Side-chain replacements in a nanobody against a Clostridium dUTPase family protein

The target was a dUTPase family protein from Clostridium: MFVNDLFKEQKEFDEKLRINPELTEYKIKARKNLELHVKLSDLANATQCFAYTEDVLPSINDTTIFSKYLDCLRQVLSIGITNHYDNLAELFAQPTEDCLSDQFLNLYIDINDLIISRSEDHFKTLFEDLLTLGSTLGFSEDKIKGGLEKTFN

The starting binder was this nanobody, numbered sequentially along its chain: DVQLVESGGGLVQAGGSLRLSCAASGFTFSKADMYWGRQAPGKGREWVSFITGKSGKTAYASSVKGRFTISRDNAKNTLYLQMNNLKPEDTALYYCAKITRIFGRRHESWGQGTQVTVSS

This is the structural model for those sequences.
Amino acid sequence: MFVNDLFKEQKEFDEKLRINPELTEYKIKARKNLELHVKLSDLANATQCFAYTEDVLPSINDTTIFSKYLDCLRQVLSIGITNHYDNLAELFAQPTEDCLSDQFLNLYIDINDLIISRSEDHFKTLFEDLLTLGSTLGFSEDKIKGGLEKTFN
Amino acid sequence: DVQLVESGGGLVQAGGSLRLSCAASGFTFSKADMYWGRQAPGKGREWVSFITGKSGKTAYASSVKGRFTISRDNAKNTLYLQMNNLKPEDTALYYCAKITRIFGRRHESWGQGTQVTVSS
């Protein structure tokens, strides 16, 4: 998936945000990382991927899952811009044999790896693992791009 | 312990074909996810093709899809890349890589690579 235009559109979106002027750049970056954890957890809740008991599960809503997935993608784009990783051209949903719950666990590790050791390689891993999750959820590249485009407008 | 040794590179004319090999040792090859990457002069590393260990699922970069084929021979602990209809833009150092996750953390091991040069 080509991501250059997505970074450009996310940057234009972020420039319109009203940022608390009392926060330092460091504190803003920290809050963006925490918010990604929150958004990933919202997506996990929407999928119910963590359920392991015989309890009756909530209804699964594909529209809600897709909306929460796009929230995660926009947050990763914003983190990439803030950390200057927005020169990446193409990223891939690599095939996986991991189940949905294991993919979520990997994503939490990827976020913390980026926080602890900031690098383009860690950011690329996070973003590509999120694209792989989208593939597991059944979202095509065209659906994702079309959905993101709607959120920028 | 992990060793990855690439071979089969060389000079080839545009439109030609090459088959790269990667001899693997020091791990359970049949369970490892593997990929081919490349690095052109003055450019960063780019992903070319991927194959999973258990089910053999494959994926390709858009620039090589339909021209390159990744495969593995688990009996020989060898990863392959069949490259057809080569273009000058395919000129790069090609390397194989092993992917593993230790407690969910992604780790990559890669070889030194083999040079592919495509003349016009």
């Amino acid at each position: 998936m080509f991501v250059n235009d997505l970074f450009k559109e996310q940057k234009e979106f972020d420039e319109k945000l009203r940022i608390n002027p009392e926060l330092t750049e460091y504190k803003i970056k920290a809050r963006k990382n925490l918010e990604l954890h929150v958004k990933l957890s919202d997506l996990a809740n929407a999928t119910q991927c963590f359920a392991y008991t015989e309890d009756v599960l909530p209804s699964i809503n594909d529209t809600t899952i897709f909306s929460k997935y796009l929230d995660c993608l926009r947050q990763v784009l914003s983190i990439g811009i803030t950390n200057h990783y927005d020169n990446l051209a193409e990223l891939f949903a690599q095939p996986t044999e991991d189940c949905l719950s294991d993919q979520f666990l990997n994503l939490y590790i990827d976020i913390n790896d980026l926080i602890i050791s900031r690098s383009e390689d860690h950011f690329k891993t996070l973003f590509e693992d999120l694209l792989t999750l989208g593939s597991t959820l059944g979202f095509s590249e065209d659906k994702i791009k079309g959905g993101l485009e709607k959120t920028f407008n | 312990d992990v060793q990855l040794v690439e071979s089969g590179g060389g000079l080839v004319q545009a439109g030609g074909s090459l088959r790269l090999s990667c001899a693997a040792s020091g791990f359970t090859f049949s369970k490892a996810d593997m990929y081919w990457g490349r690095q052109a002069p003055g450019k960063g590393r780019e992903w070319v093709s991927f194959i999973t260990g258990k089910s053999g699922k494959t994926a390709y970069a858009s620039s090589v899809k339909g021209r390159f084929t990744i495969s593995r021979d688990n009996a020989k602990n060898t990863l392959y890349l069949q490259m057809n209809n080569l273009k000058p833009e395919d000129t790069a150092l090609y390397y194989c890589a092993k992917i593993t996750r230790i407690f969910g953390r992604r780790h990559e091991s890669w070889g030194q690579g083999t040079q592919v040069t495509v003349s016009s």

All structures and outcomes described here came from computation, and none was measured in an experiment.

The first mutant changed Phe50 to Gln in the binder's CDR2, where the ring had rested against the target's Gln94 and Pro95. It was a far poorer predicted binder than the starting design, which remained the current lead. The complex could not be modelled reliably, perhaps because this design depended on the ring's broad surface.

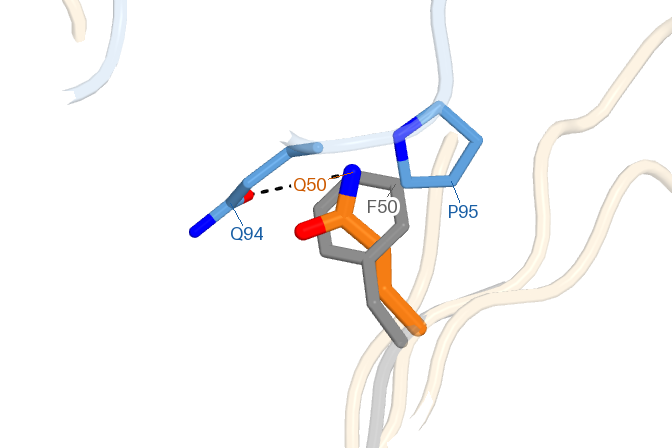
Phe50 to Gln is shown beside target Gln94 and Pro95, with the old side chain gray, the new one orange and target residues blue. These views use one predicted model apiece and draw its polar contacts as dashes; the text follows the consensus of the predictions, so the two can differ.

Next came Lys54 to His in CDR2 with Arg105 to Lys in CDR3. Lys54 had lain against target Glu97 and made a backbone hydrogen bond to it, while Arg105 had formed a salt bridge with target Asp113. The pair was computed to be strongly unfavorable. No dependable binding arrangement emerged, although position 105 kept its charge, and neither replacement could be blamed separately.

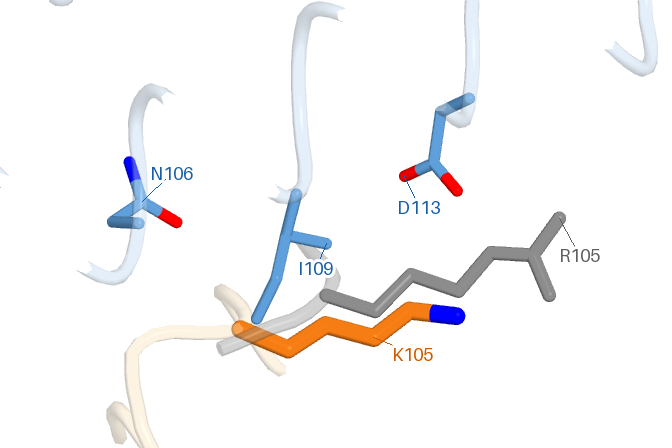
Arg105 to Lys is shown with target Asn106, Ile109 and Asp113.

Another mutant combined Ser55 to Thr in CDR2 with Phe103 to Gly in CDR3. The serine had hydrogen-bonded to target Glu97, and the phenylalanine had only grazed target Ile109. This was a better predicted binder and became the current lead. Thr55 kept the backbone and side-chain hydrogen bonds and added packing against Glu97, while Gly103 still just brushed Ile109. Threonine's extra methyl group may have helped, as may the removal of a little-used ring.

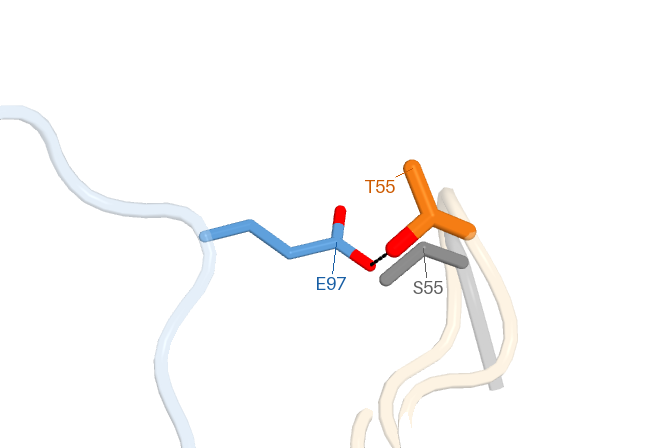
Ser55 to Thr is shown beside target Glu97.

On that new lead, Arg105 to Thr removed the side chain that paired with target Asp113. Predicted binding was essentially unchanged, and the replacement was not kept. Threonine sat against the same aspartate and hydrogen-bonded to it, which suggested that a small neutral donor could stand in for the salt bridge.

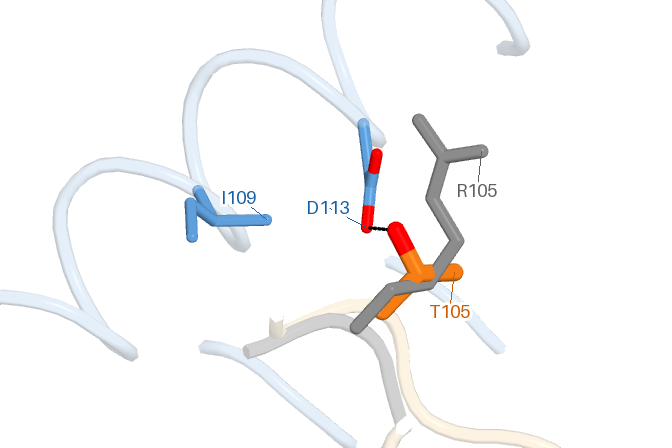
Arg105 to Thr is shown with target Ile109 and Asp113.

Lys54 to His was then made alone, at the binder position lying along target Glu97. The mutant was a poorer predicted binder than the current lead. Histidine preserved both the packing and the backbone hydrogen bond, so the contacts did not explain the loss. Possibly lysine's positive charge suited the acidic neighbor better than a mostly neutral ring did.

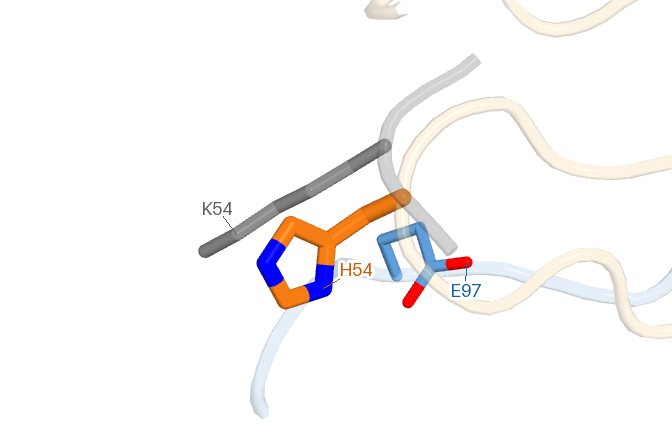
Lys54 to His is shown beside target Glu97.

The following mutant paired Asp33 to Ser in CDR1 with Glu108 to Asp in CDR3. Neither old residue had made lasting contact with the target. Together the replacements were computed to be about neutral, and the current lead stood. The new residues had no lasting contacts either, consistent with the lack of effect.

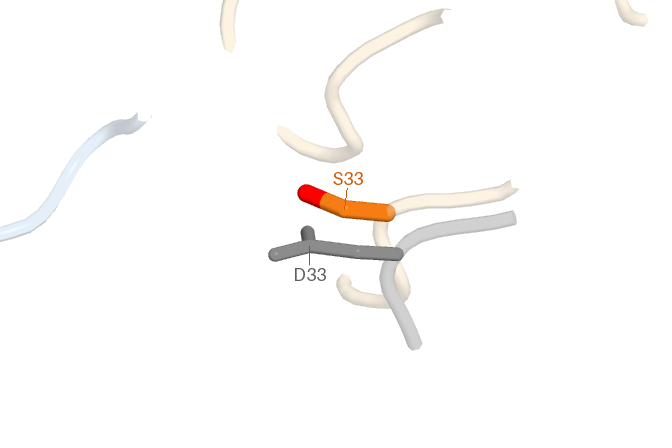
Asp33 to Ser is shown, with no target residue near enough to draw.

Within CDR3, Ile99 to Leu came with Arg106 to Ser. Ile99 had skimmed target Gln94, while Arg106 had hydrogen-bonded to that glutamine and leaned on target Thr125. The result was a much poorer predicted binder, with no trustworthy placement on the target. Serine probably lacked the reach to make arginine's contacts, although leucine's different branching could also have mattered.

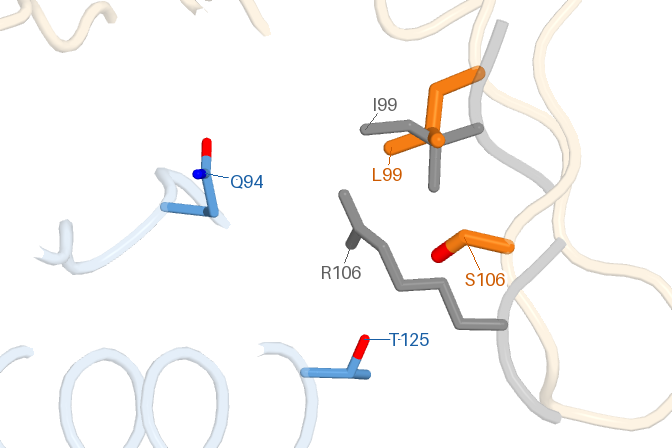
Arg106 to Ser and Ile99 to Leu are shown with target Gln94 and Thr125.

Phe50 to Gln then returned, accompanied by Asp33 to Val. The ring had covered target Gln94 and Pro95, whereas the aspartate had lacked a steady partner on the target. This combination was computed to be favorable and became the current lead. Gln50 kept the ring's packing partners and added a hydrogen bond to the backbone of Pro95, something phenylalanine's side chain cannot do. Val33 lightly touched that proline, and binder Thr52 gained packing against target Thr96.

The same glutamine had fared very badly in the starting design, so its value apparently depended on its surroundings. Valine may have provided a more suitable neighbor, but Thr55 and Gly103 were also present this time.

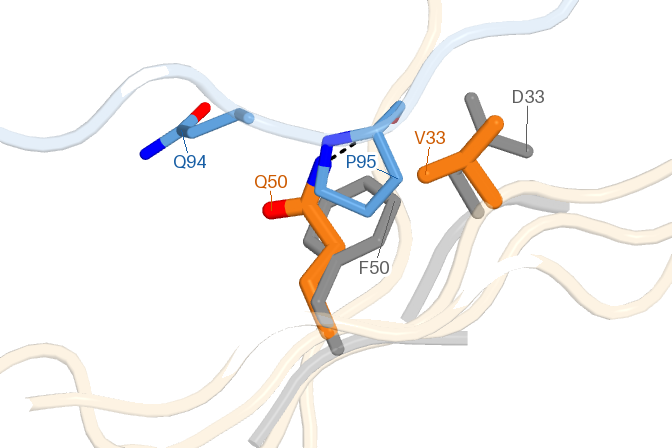
Phe50 to Gln and Asp33 to Val are shown with target Gln94 and Pro95.

The next replacement was Thr52 to Leu in CDR2. The threonine had nestled against target Pro95, Thr96 and Glu97 and hydrogen-bonded to the glutamate. Leucine made a far poorer predicted binder, for which no convincing complex was found. A larger side chain without a hydroxyl probably fitted badly so close to the target's loop.

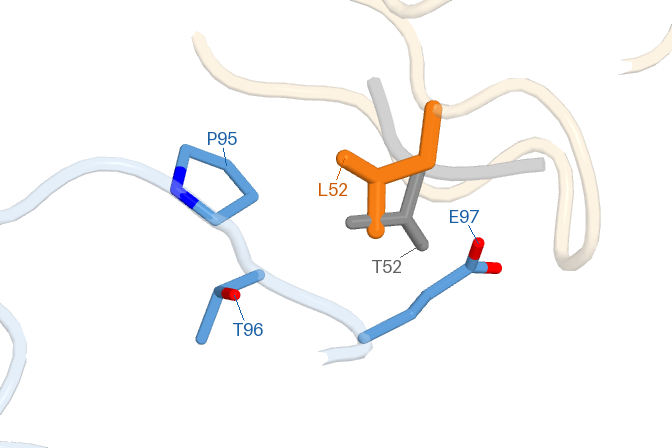
Thr52 to Leu is shown with target Pro95, Thr96 and Glu97.

Gly104 to Phe altered a CDR3 residue that had just reached Asn106 and Ile109 on a target helix. It was computed to be highly unfavorable, and the nanobody's position became uncertain. There may have been no room for a ring, or the loop may have needed glycine's backbone freedom.

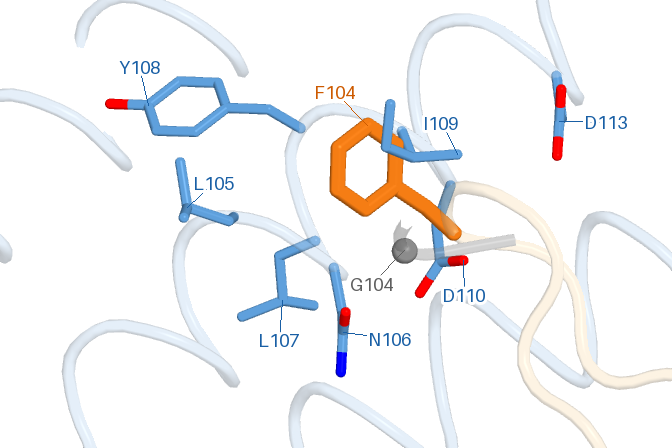
Gly104 to Phe is overlaid on the earlier design's pose, near target residues including Asn106, Ile109, Asp110 and Asp113.

Back in CDR2, Gln50 to Leu was combined with Gly56 to Asn. The glutamine had contacted target Gln94 and Pro95, bonding to the proline's backbone, and the glycine had grazed target Glu97. A much poorer predicted binder resulted, without a reliable bound structure. Leucine's side chain could not supply that hydrogen bond, and asparagine may have disturbed the loop, but their effects were not separated.

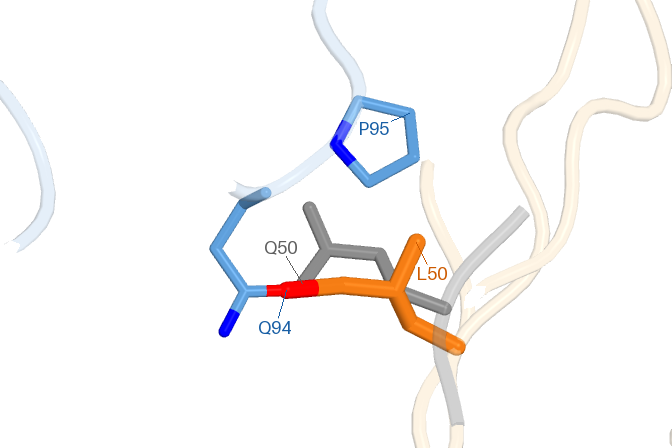
Gln50 to Leu is shown with target Gln94 and Pro95.

Glu108 to Asp was then made by itself, shortening a binder side chain that had no persistent target contact. The mutant was a better predicted binder and took over as the current lead. Asp108 had no persistent contact either, and binder Thr52 lost its hydrogen bond to target Glu97, so the contacts did not account for the gain. An indirect effect on CDR3 shape was possible, though it would have depended on context, since the earlier pairing with Asp33 to Ser had been neutral.

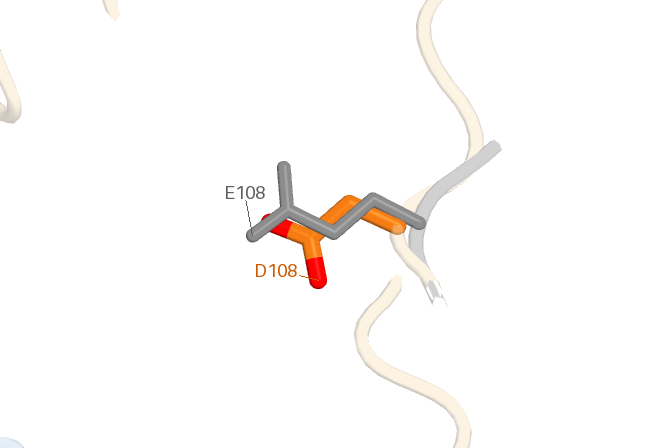
Glu108 to Asp is shown, with no target residue close enough to appear.

Arg105 to Trp put an aromatic side chain in place of the binder's salt bridge to target Asp113. This was computed to be very unfavorable and gave no credible docking. Because neutral threonine had been tolerated here, tryptophan's bulk seemed a likelier cause than the loss of charge alone.

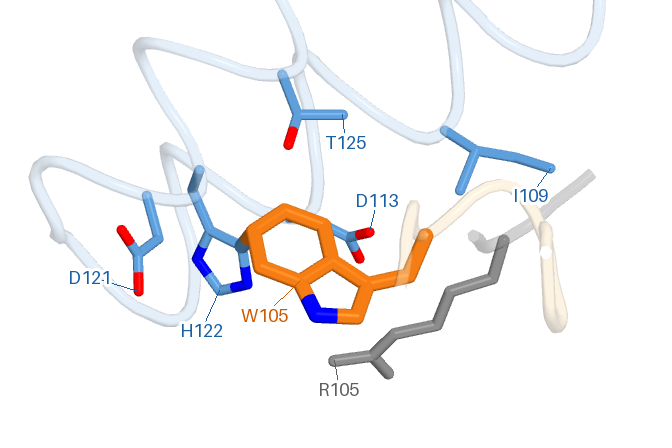
Arg105 to Trp is shown with target Ile109, Asp113, Asp121, His122 and Thr125.

Thr52 to Asp changed the binder residue that still lay against target Pro95, Thr96 and Glu97. The mutant was a far poorer predicted binder and could not be placed with confidence. Repulsion from Glu97 was a plausible reason. Together with the leucine result, this suggested a site suited to a small, uncharged residue.

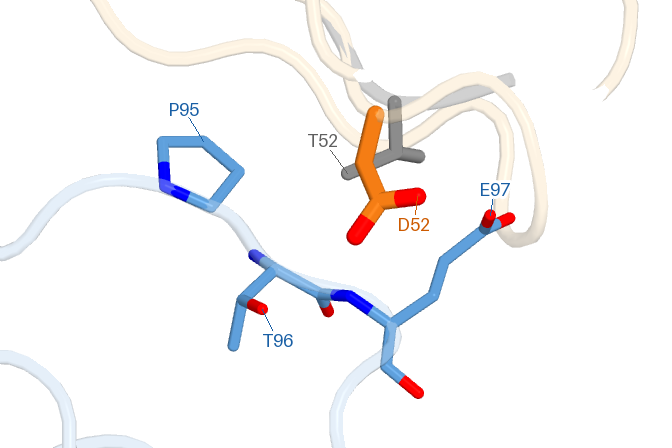
Thr52 to Asp is overlaid on the earlier design's pose, with target Pro95, Thr96 and Glu97.

Gly53 to Pro in CDR2 came with Arg105 to Asp in CDR3. The glycine had made glancing contact with target Glu97, and the arginine had paired with target Asp113. The combination was computed to be strongly unfavorable, leaving no well-defined complex. Proline may have strained the loop, and the new aspartate may have repelled Asp113; either could have been enough.

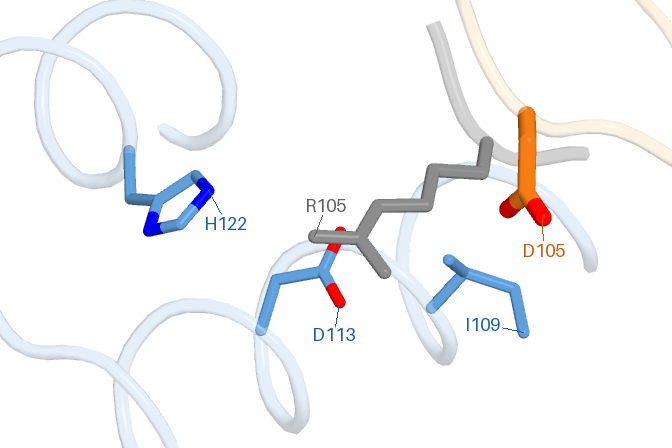
Arg105 to Asp is shown with target Ile109, Asp113 and His122.

The best design overall carried Asp33 to Val, Phe50 to Gln, Ser55 to Thr, Phe103 to Gly and Glu108 to Asp. It was a far better predicted binder than the start, with a confidently modelled interface and this sequence: DVQLVESGGGLVQAGGSLRLSCAASGFTFSKAVMYWGRQAPGKGREWVSQITGKTGKTAYASSVKGRFTISRDNAKNTLYLQMNNLKPEDTALYYCAKITRIGGRRHDSWGQGTQVTVSS

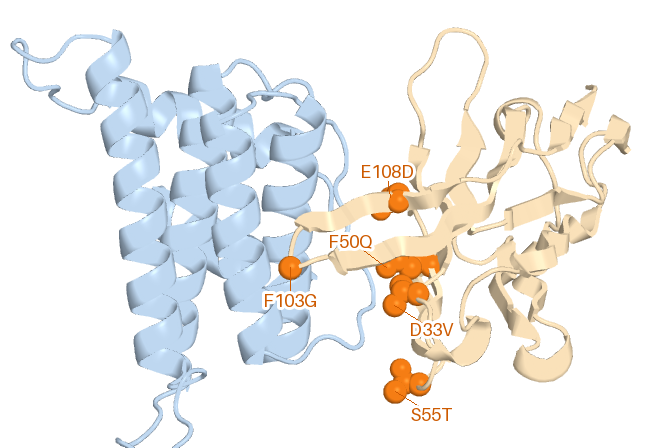
The whole final complex is shown with the target pale blue, the binder pale orange and the side chains that differ from the start as orange spheres.

The predictions favored a binder whose CDR2 closely followed the target loop from Gln94 to Glu97. That meant glutamine at binder position 50, in the company of Val33, Thr55 and Gly103, to bond to the loop's backbone. It also meant a compact threonine at 52, with lysine at 54 and a hydroxyl at 55 facing target Glu97. Framework residues Trp47, Ala61 and Ser62, which were never varied, contacted the adjoining target stretch from Glu90 to Gln94.

In CDR3, the predicted interface placed Arg101 against target Asp110 and Asp129, although that position was also untested, and had Arg106 reaching target Gln94. Binder position 105 accepted arginine or threonine opposite target Asp113, and aspartate was favored at binder position 108 in the final setting. The predictions argued against histidine at 54, bulk at 52, 104 or 105, and an acid at 52. Less certainly, because the replacements came in pairs, they also argued against lysine or an acid at 105, leucine at 50, shortening Arg106, and replacing the CDR2 glycines.